Engineer: An arginine on a helix of the target, the molybdopterin synthase sulfur carrier subunit from Actinopolyspora, forms a salt bridge with our starting antibody Fv.

Target: MEPERNVPTSRPEHAGGAATDSPERAPSGGVRVLVRYFAGARAAAGTAEENVEVTPAEADSGVTVSDVLRQVLAAHDARLGRVVAACSFLVDGVAVRDESTPVSDGSEVDVLPPFAGG

Starting Fv: VH: QVQLKESGPGLVAPSQSLSITCTVSGFSLTDDDVSWIRQPPGKGLEWLGVILFVDQIHYNSAFLSRLSISKDNSKSQVFLKMNSLQTDDTAIYYCVRLEYVGMDVWGAGTTVTVSS VL: DVLMTQTPLSLPVSLGDQASISCRSSQSLLGLDGNTYLEWYLQKPGQSPQLLIYKVSNRFSGVPDRFSGSGSGTDFTLKINRVEAEDLGLYYCFQLSRGSWTFGGGTKLEIK

Analyst: That is target Arg82, numbering each chain sequentially rather than by an antibody scheme. All structures and binding effects here are computed, not measured.

Engineer: Its partner is heavy Asp33, while light Asp33 touches target Leu73 and light Gly34 has no steady contact. What about heavy D33V with light D33N and G34D?

Analyst: The design is expected to be a much weaker binder, with no reliable pose, so the start remains the parent. Losing the salt bridge may contribute, but the mutations aren't separated.

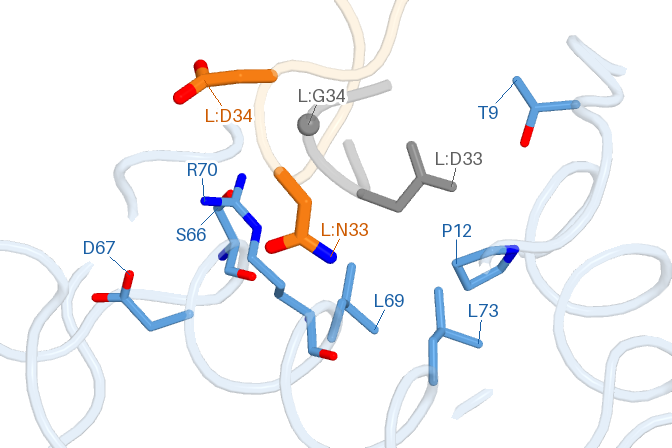
Light D33N and G34D overlaid on the parent's pose near target Arg70 and Leu73, with old side chains gray, new ones orange and target residues blue. Throughout, dashed lines are the polar contacts of just the one model drawn; the text goes by what most predictions agree on, which may be fewer bonds.

Engineer: Heavy Phe53 lies against target Ala44 and Arg79. Light Leu32 touches target Leu69, Phe89 and Glu99, and its backbone hydrogen-bonds to Ser66. Suppose we make heavy F53K and light L32K?

Analyst: The predicted effect is strongly negative, and the pose is uncertain. Lysines probably suit neither the nonpolar contacts nor the nearby arginines.

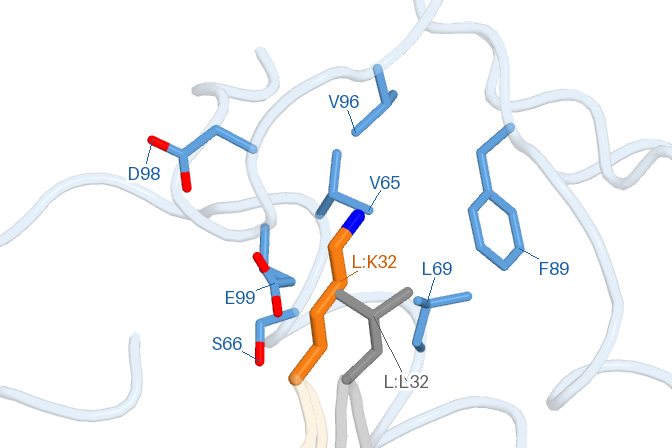
Light L32K overlaid on the parent's pose near target Leu69, Phe89 and Glu99.

Engineer: And heavy D32E, at a position without a lasting contact?

Analyst: Predicted binding is about the same, so the parent stays. The pose shifts, but the longer acid finds no steady partner either.

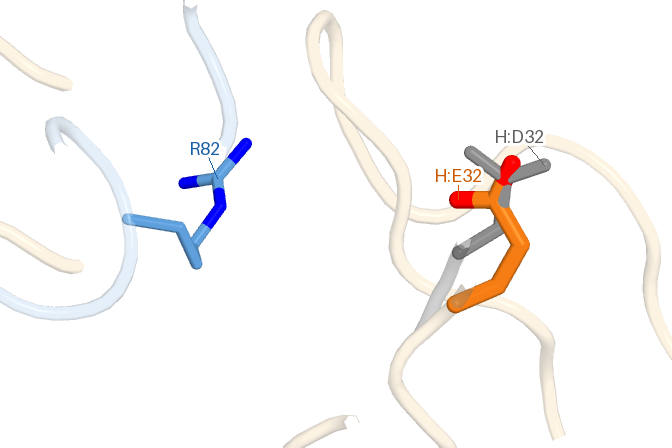
Heavy D32E near target Arg82.

Engineer: Heavy Tyr100 rests on target Ala78. How does Y100F fare with heavy F53N, which removes the ring beside target Ala44 and Arg79?

Analyst: The pair is predicted to weaken binding. No dependable pose shows whether the missing ring or the missing hydroxyl matters more.

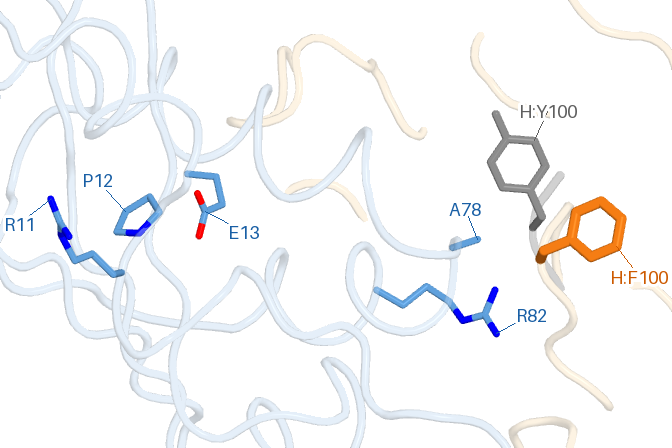
Heavy Y100F near target Ala78 and Arg82.

Engineer: What if heavy Y100G removes the side chain on target Ala78 entirely?

Analyst: That is predicted to strengthen binding and becomes the parent. Glycine only grazes target Ala78 and Arg82, the pose shifts, and light Leu32 leaves target Leu69. Less bulk may let the antibody settle better.

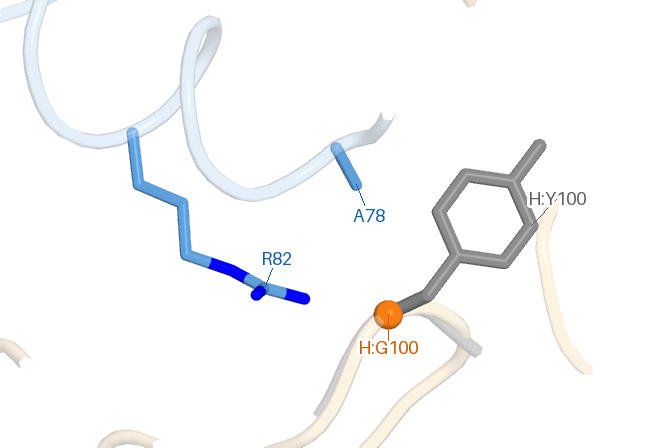
Heavy Y100G near target Ala78 and Arg82, with the old binder overlaid on the new pose.

Engineer: Does heavy G100N make anything of those glancing contacts?

Analyst: The predicted effect is neutral, so glycine stays. Asparagine hydrogen-bonds to the backbone of target Ala78, perhaps only repaying the cost of shedding water.

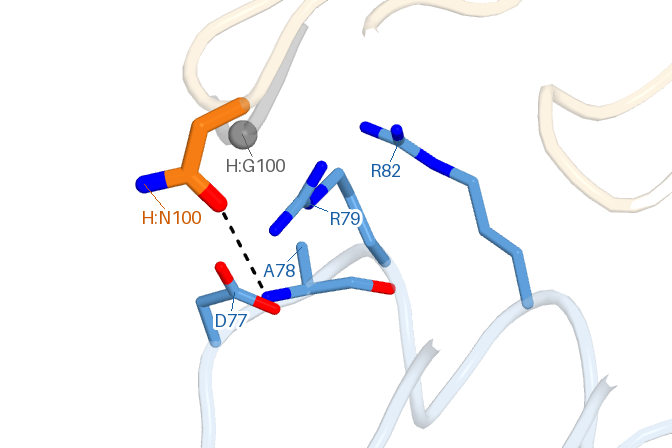
Heavy G100N near target Asp77 and Ala78.

Engineer: Light Asp33 meets target Leu73, and light Trp101 lies against target Arg82. What about light D33T and W101F?

Analyst: Together they are predicted to weaken binding greatly, leaving no trustworthy pose. A smaller ring might cover the arginine less well, though threonine could also be responsible.

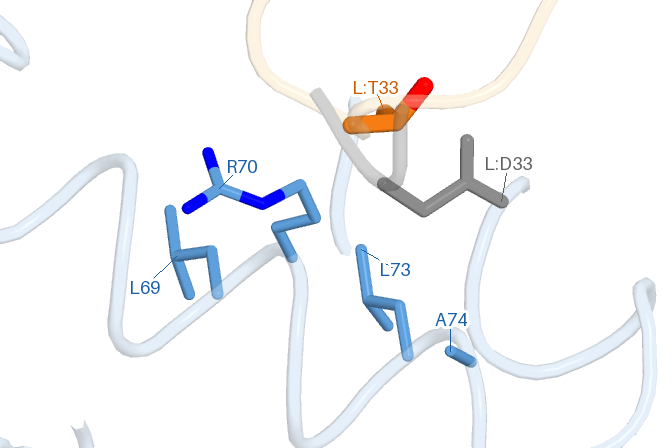
Light D33T overlaid on the parent's pose near target Leu69 and Leu73.

Engineer: Consider heavy F53Y and G100D with light D33N. On the target, the old residues respectively touch Ala44 and Arg79, graze Ala78 and Arg82, and touch Leu73.

Analyst: A far weaker binder is expected. Each position becomes more polar or changes charge, but without a reliable pose the cause is unclear.

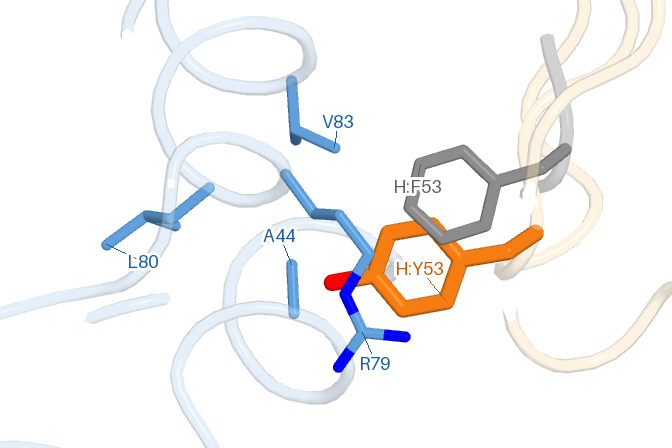
Heavy F53Y near target Ala44 and Arg79.

Engineer: And that same heavy F53Y with light G34W, where glycine just brushes target Arg70?

Analyst: The predicted effect is negative. Tyrosine keeps the old ring's contacts, while tryptophan meets target Ser66 and Arg70, hydrogen-bonding to the serine. Heavy Val54 and His58 also reach target Ala43 and Pro114, respectively. These added contacts don't explain the result.

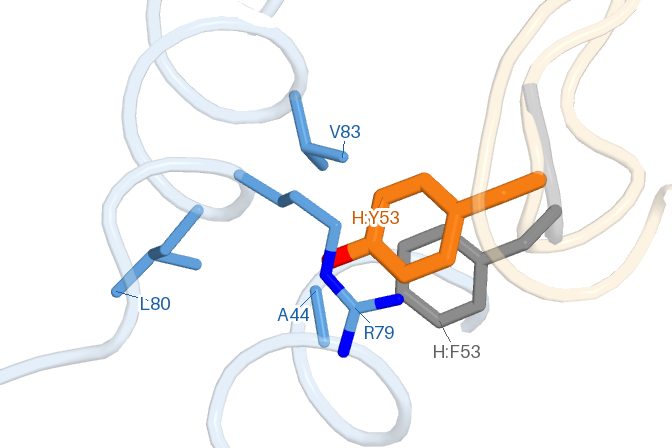
Heavy F53Y beside target Ala44, Arg79 and Val83.

Engineer: Heavy Leu52 sits against target Val83. What happens with heavy L52V plus light G34E, beside target Arg70?

Analyst: Binding is predicted to weaken sharply, and no clear pose emerges. Valine may fall short of its partner, or the light loop may need glycine's flexibility.

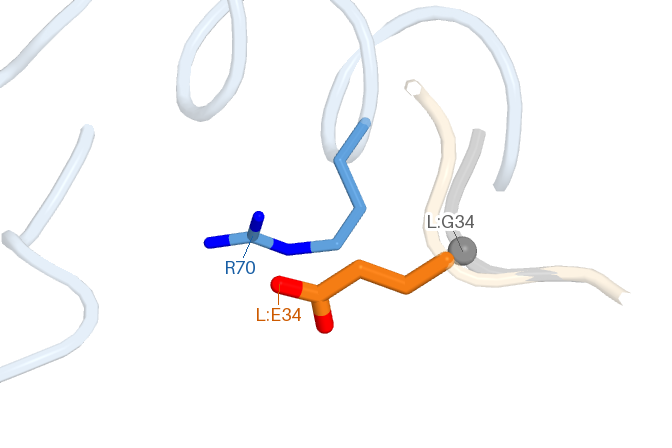
Light G34E overlaid on the parent's pose near target Arg70.

Engineer: Heavy Glu99 hydrogen-bonds through its backbone to target Arg82, and light Asp33 still touches target Leu73. How about heavy E99T with light D33H?

Analyst: This is expected to be a stronger binder, and both mutations carry forward. In a shifted pose, threonine keeps the backbone bond, while histidine contacts target Leu69 and Leu73 and hydrogen-bonds to target Glu99. Heavy Phe53 gains target Ala43, and light Tyr37 gains target Ala78. A ring plausibly suits those leucines better than a carboxylate, though neither mutation is isolated.

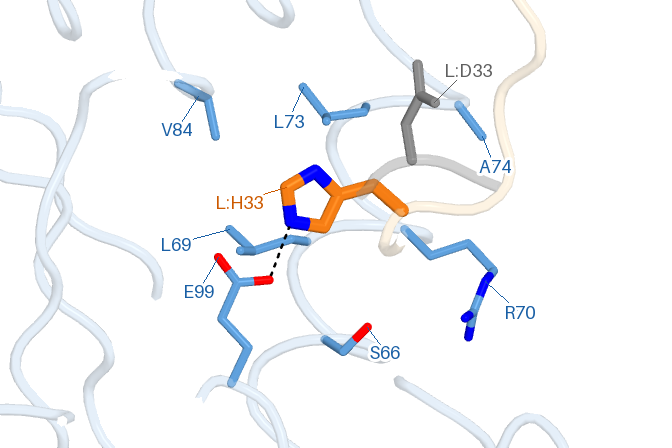
Light D33H near target Leu69, Leu73 and Glu99.

Engineer: Heavy Asp55 has no steady partner, and heavy Gly100 now skims target Asp77, Ala78, Arg79 and Arg82. What do heavy D55G and G100N do?

Analyst: Their predicted effect is positive, making this the parent. Asparagine rests on target Asp77, the new glycine has no steady contact, and heavy Gln56 gains a hydrogen bond to the backbone of target Val83. G100N was neutral earlier, so glycine may help by relaxing its loop, but the surrounding design has changed too.

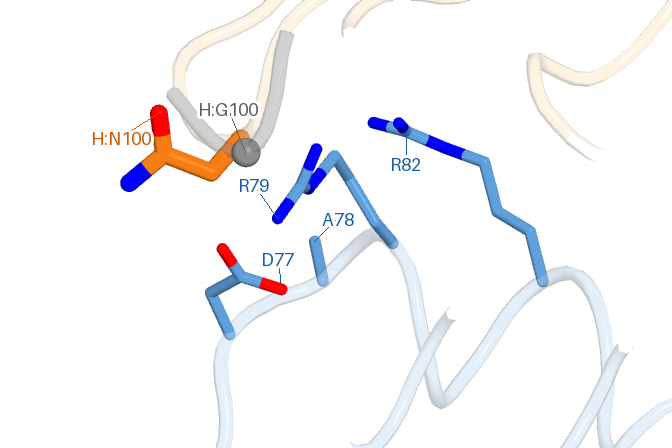
Heavy G100N near target Asp77 and Arg82.

Engineer: Besides that Gln56 contact, heavy Leu52 touches target Arg82 and Val83, and heavy Phe53 covers target Ala43, Ala44 and Arg79. What about heavy L52S, F53Y and Q56Y?

Analyst: They are predicted to weaken binding severely, with the pose unresolved. Serine offers little nonpolar surface, and the tyrosines might crowd the patch.

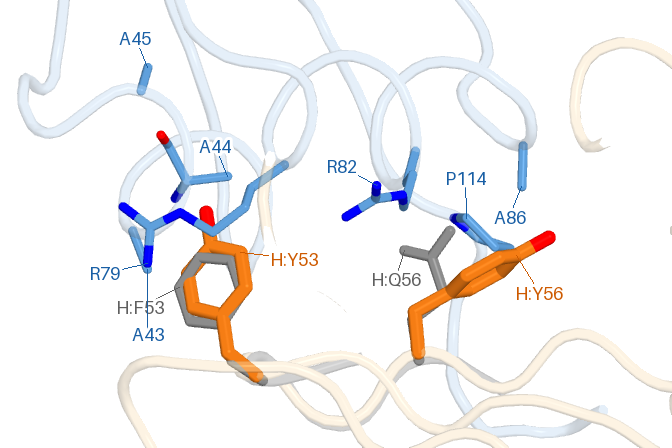
Heavy Q56Y and F53Y overlaid on the parent's pose near target Ala44, Arg79 and Ala86.

Engineer: Take heavy Q56I and H58E with light L32D. The glutamine bonds to target Val83, the histidine lacks steady contacts, and the leucine now only brushes target Ser66, Arg70 and Glu99.

Analyst: The combination is predicted to strengthen binding and becomes the parent. Isoleucine trades the hydrogen bond for contact with target Val83, Ala86 and Pro114, glutamate grazes Ala86, and aspartate's backbone hydrogen-bonds to target Arg70. Nonpolar packing and added negative charge near arginines could both contribute.

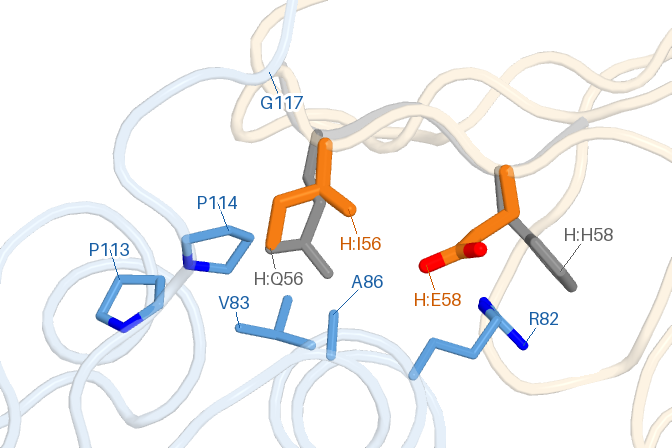
Heavy Q56I and H58E near target Val83, Ala86 and Pro114.

Engineer: What does heavy L52F alone do, where leucine meets target Arg82 and Val83?

Analyst: Its predicted effect is strongly negative, with no convincing pose. Phenylalanine is also hydrophobic, so size or shape is the likely problem.

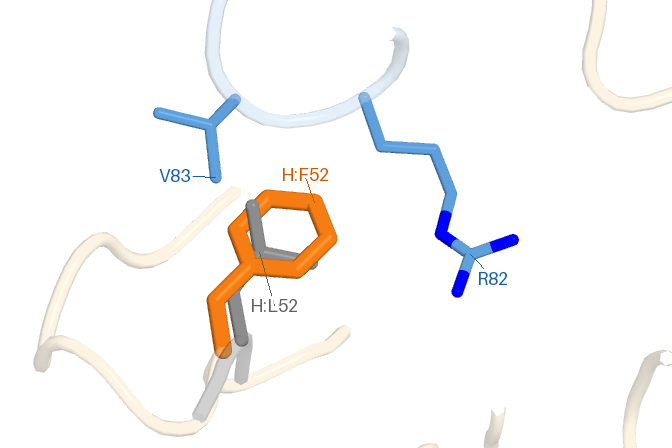
Heavy L52F near target Arg82 and Val83.

Engineer: Heavy Val54 touches target Gly40. Suppose heavy V54Y joins L52Y and F53R, replacing the leucine on target Val83 and the ring on target Arg79?

Analyst: That design is expected to bind far more weakly and cannot be placed reliably. Crowding and repulsion between arginines are both plausible.

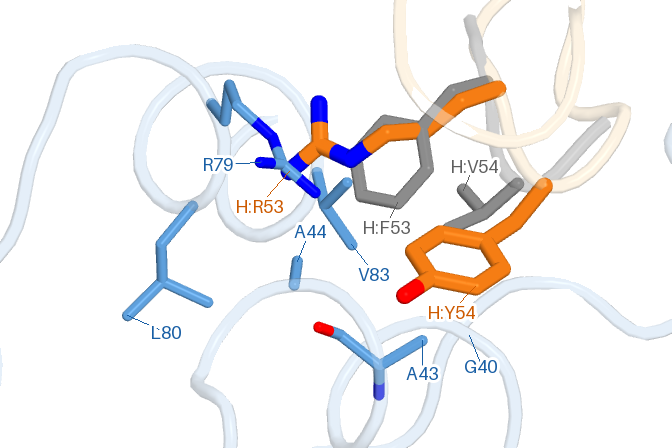
Heavy F53R and V54Y overlaid on the parent's pose near target Gly40, Ala44 and Arg79.

Engineer: Heavy Asp31 grazes target Arg79, and heavy Asp33 pairs with target Arg82. What about heavy D31N and D33Y?

Analyst: Predicted binding weakens greatly, and the pose is in doubt. Both designs that remove this salt bridge fare poorly, suggesting it matters, although neither changes it alone.

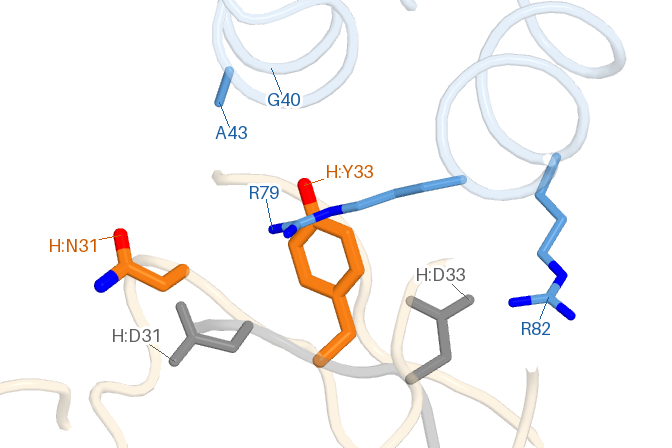
Heavy D33Y and D31N near target Arg79 and Arg82.

Engineer: Which design comes out best?

Analyst: The one carrying heavy D55G, Q56I, H58E, E99T and Y100N with light L32D and D33H. It is expected to be a much stronger binder than the start, and its interface is modelled with confidence.

Final Fv: VH: QVQLKESGPGLVAPSQSLSITCTVSGFSLTDDDVSWIRQPPGKGLEWLGVILFVGIIEYNSAFLSRLSISKDNSKSQVFLKMNSLQTDDTAIYYCVRLTNVGMDVWGAGTTVTVSS VL: DVLMTQTPLSLPVSLGDQASISCRSSQSLLGDHGNTYLEWYLQKPGQSPQLLIYKVSNRFSGVPDRFSGSGSGTDFTLKINRVEAEDLGLYYCFQLSRGSWTFGGGTKLEIK

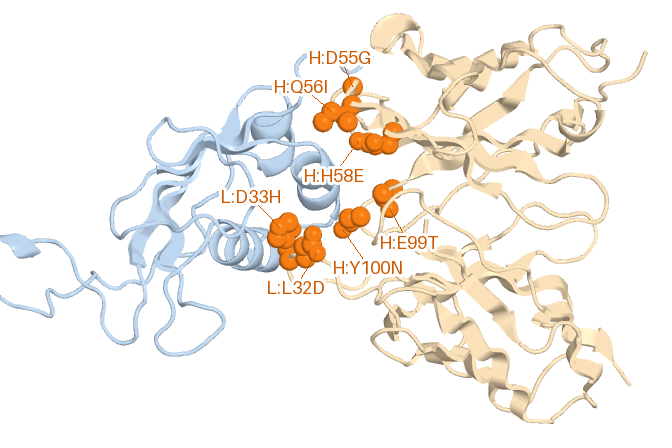
The final complex, with the target pale blue, the binder pale orange and side chains that differ from the start as orange spheres.

Engineer: So what does this target want from a binder?

Analyst: The predictions favor surrounding target Arg82 with an acid at heavy 33, a backbone hydrogen bond from heavy 99, and packing from heavy Leu52, heavy Leu98 and light Trp101. Nearby, they favor fitted nonpolar side chains: heavy Leu52 and Ile56 on target Val83, heavy Phe53 on target Ala43, Ala44 and Arg79, and heavy Val54 on target Gly40. Glycine or asparagine suits heavy 100. The preferred light loop places Asp32 by target Arg70 and His33 against target Leu69 and Leu73.

They disfavor a ring at heavy 52. On evidence from combined mutations only, they also argue against shrinking that leucine, replacing heavy Asp33, heavy Phe53, light Gly34 or light Trp101, and bringing lysine or arginine to this arginine-rich surface.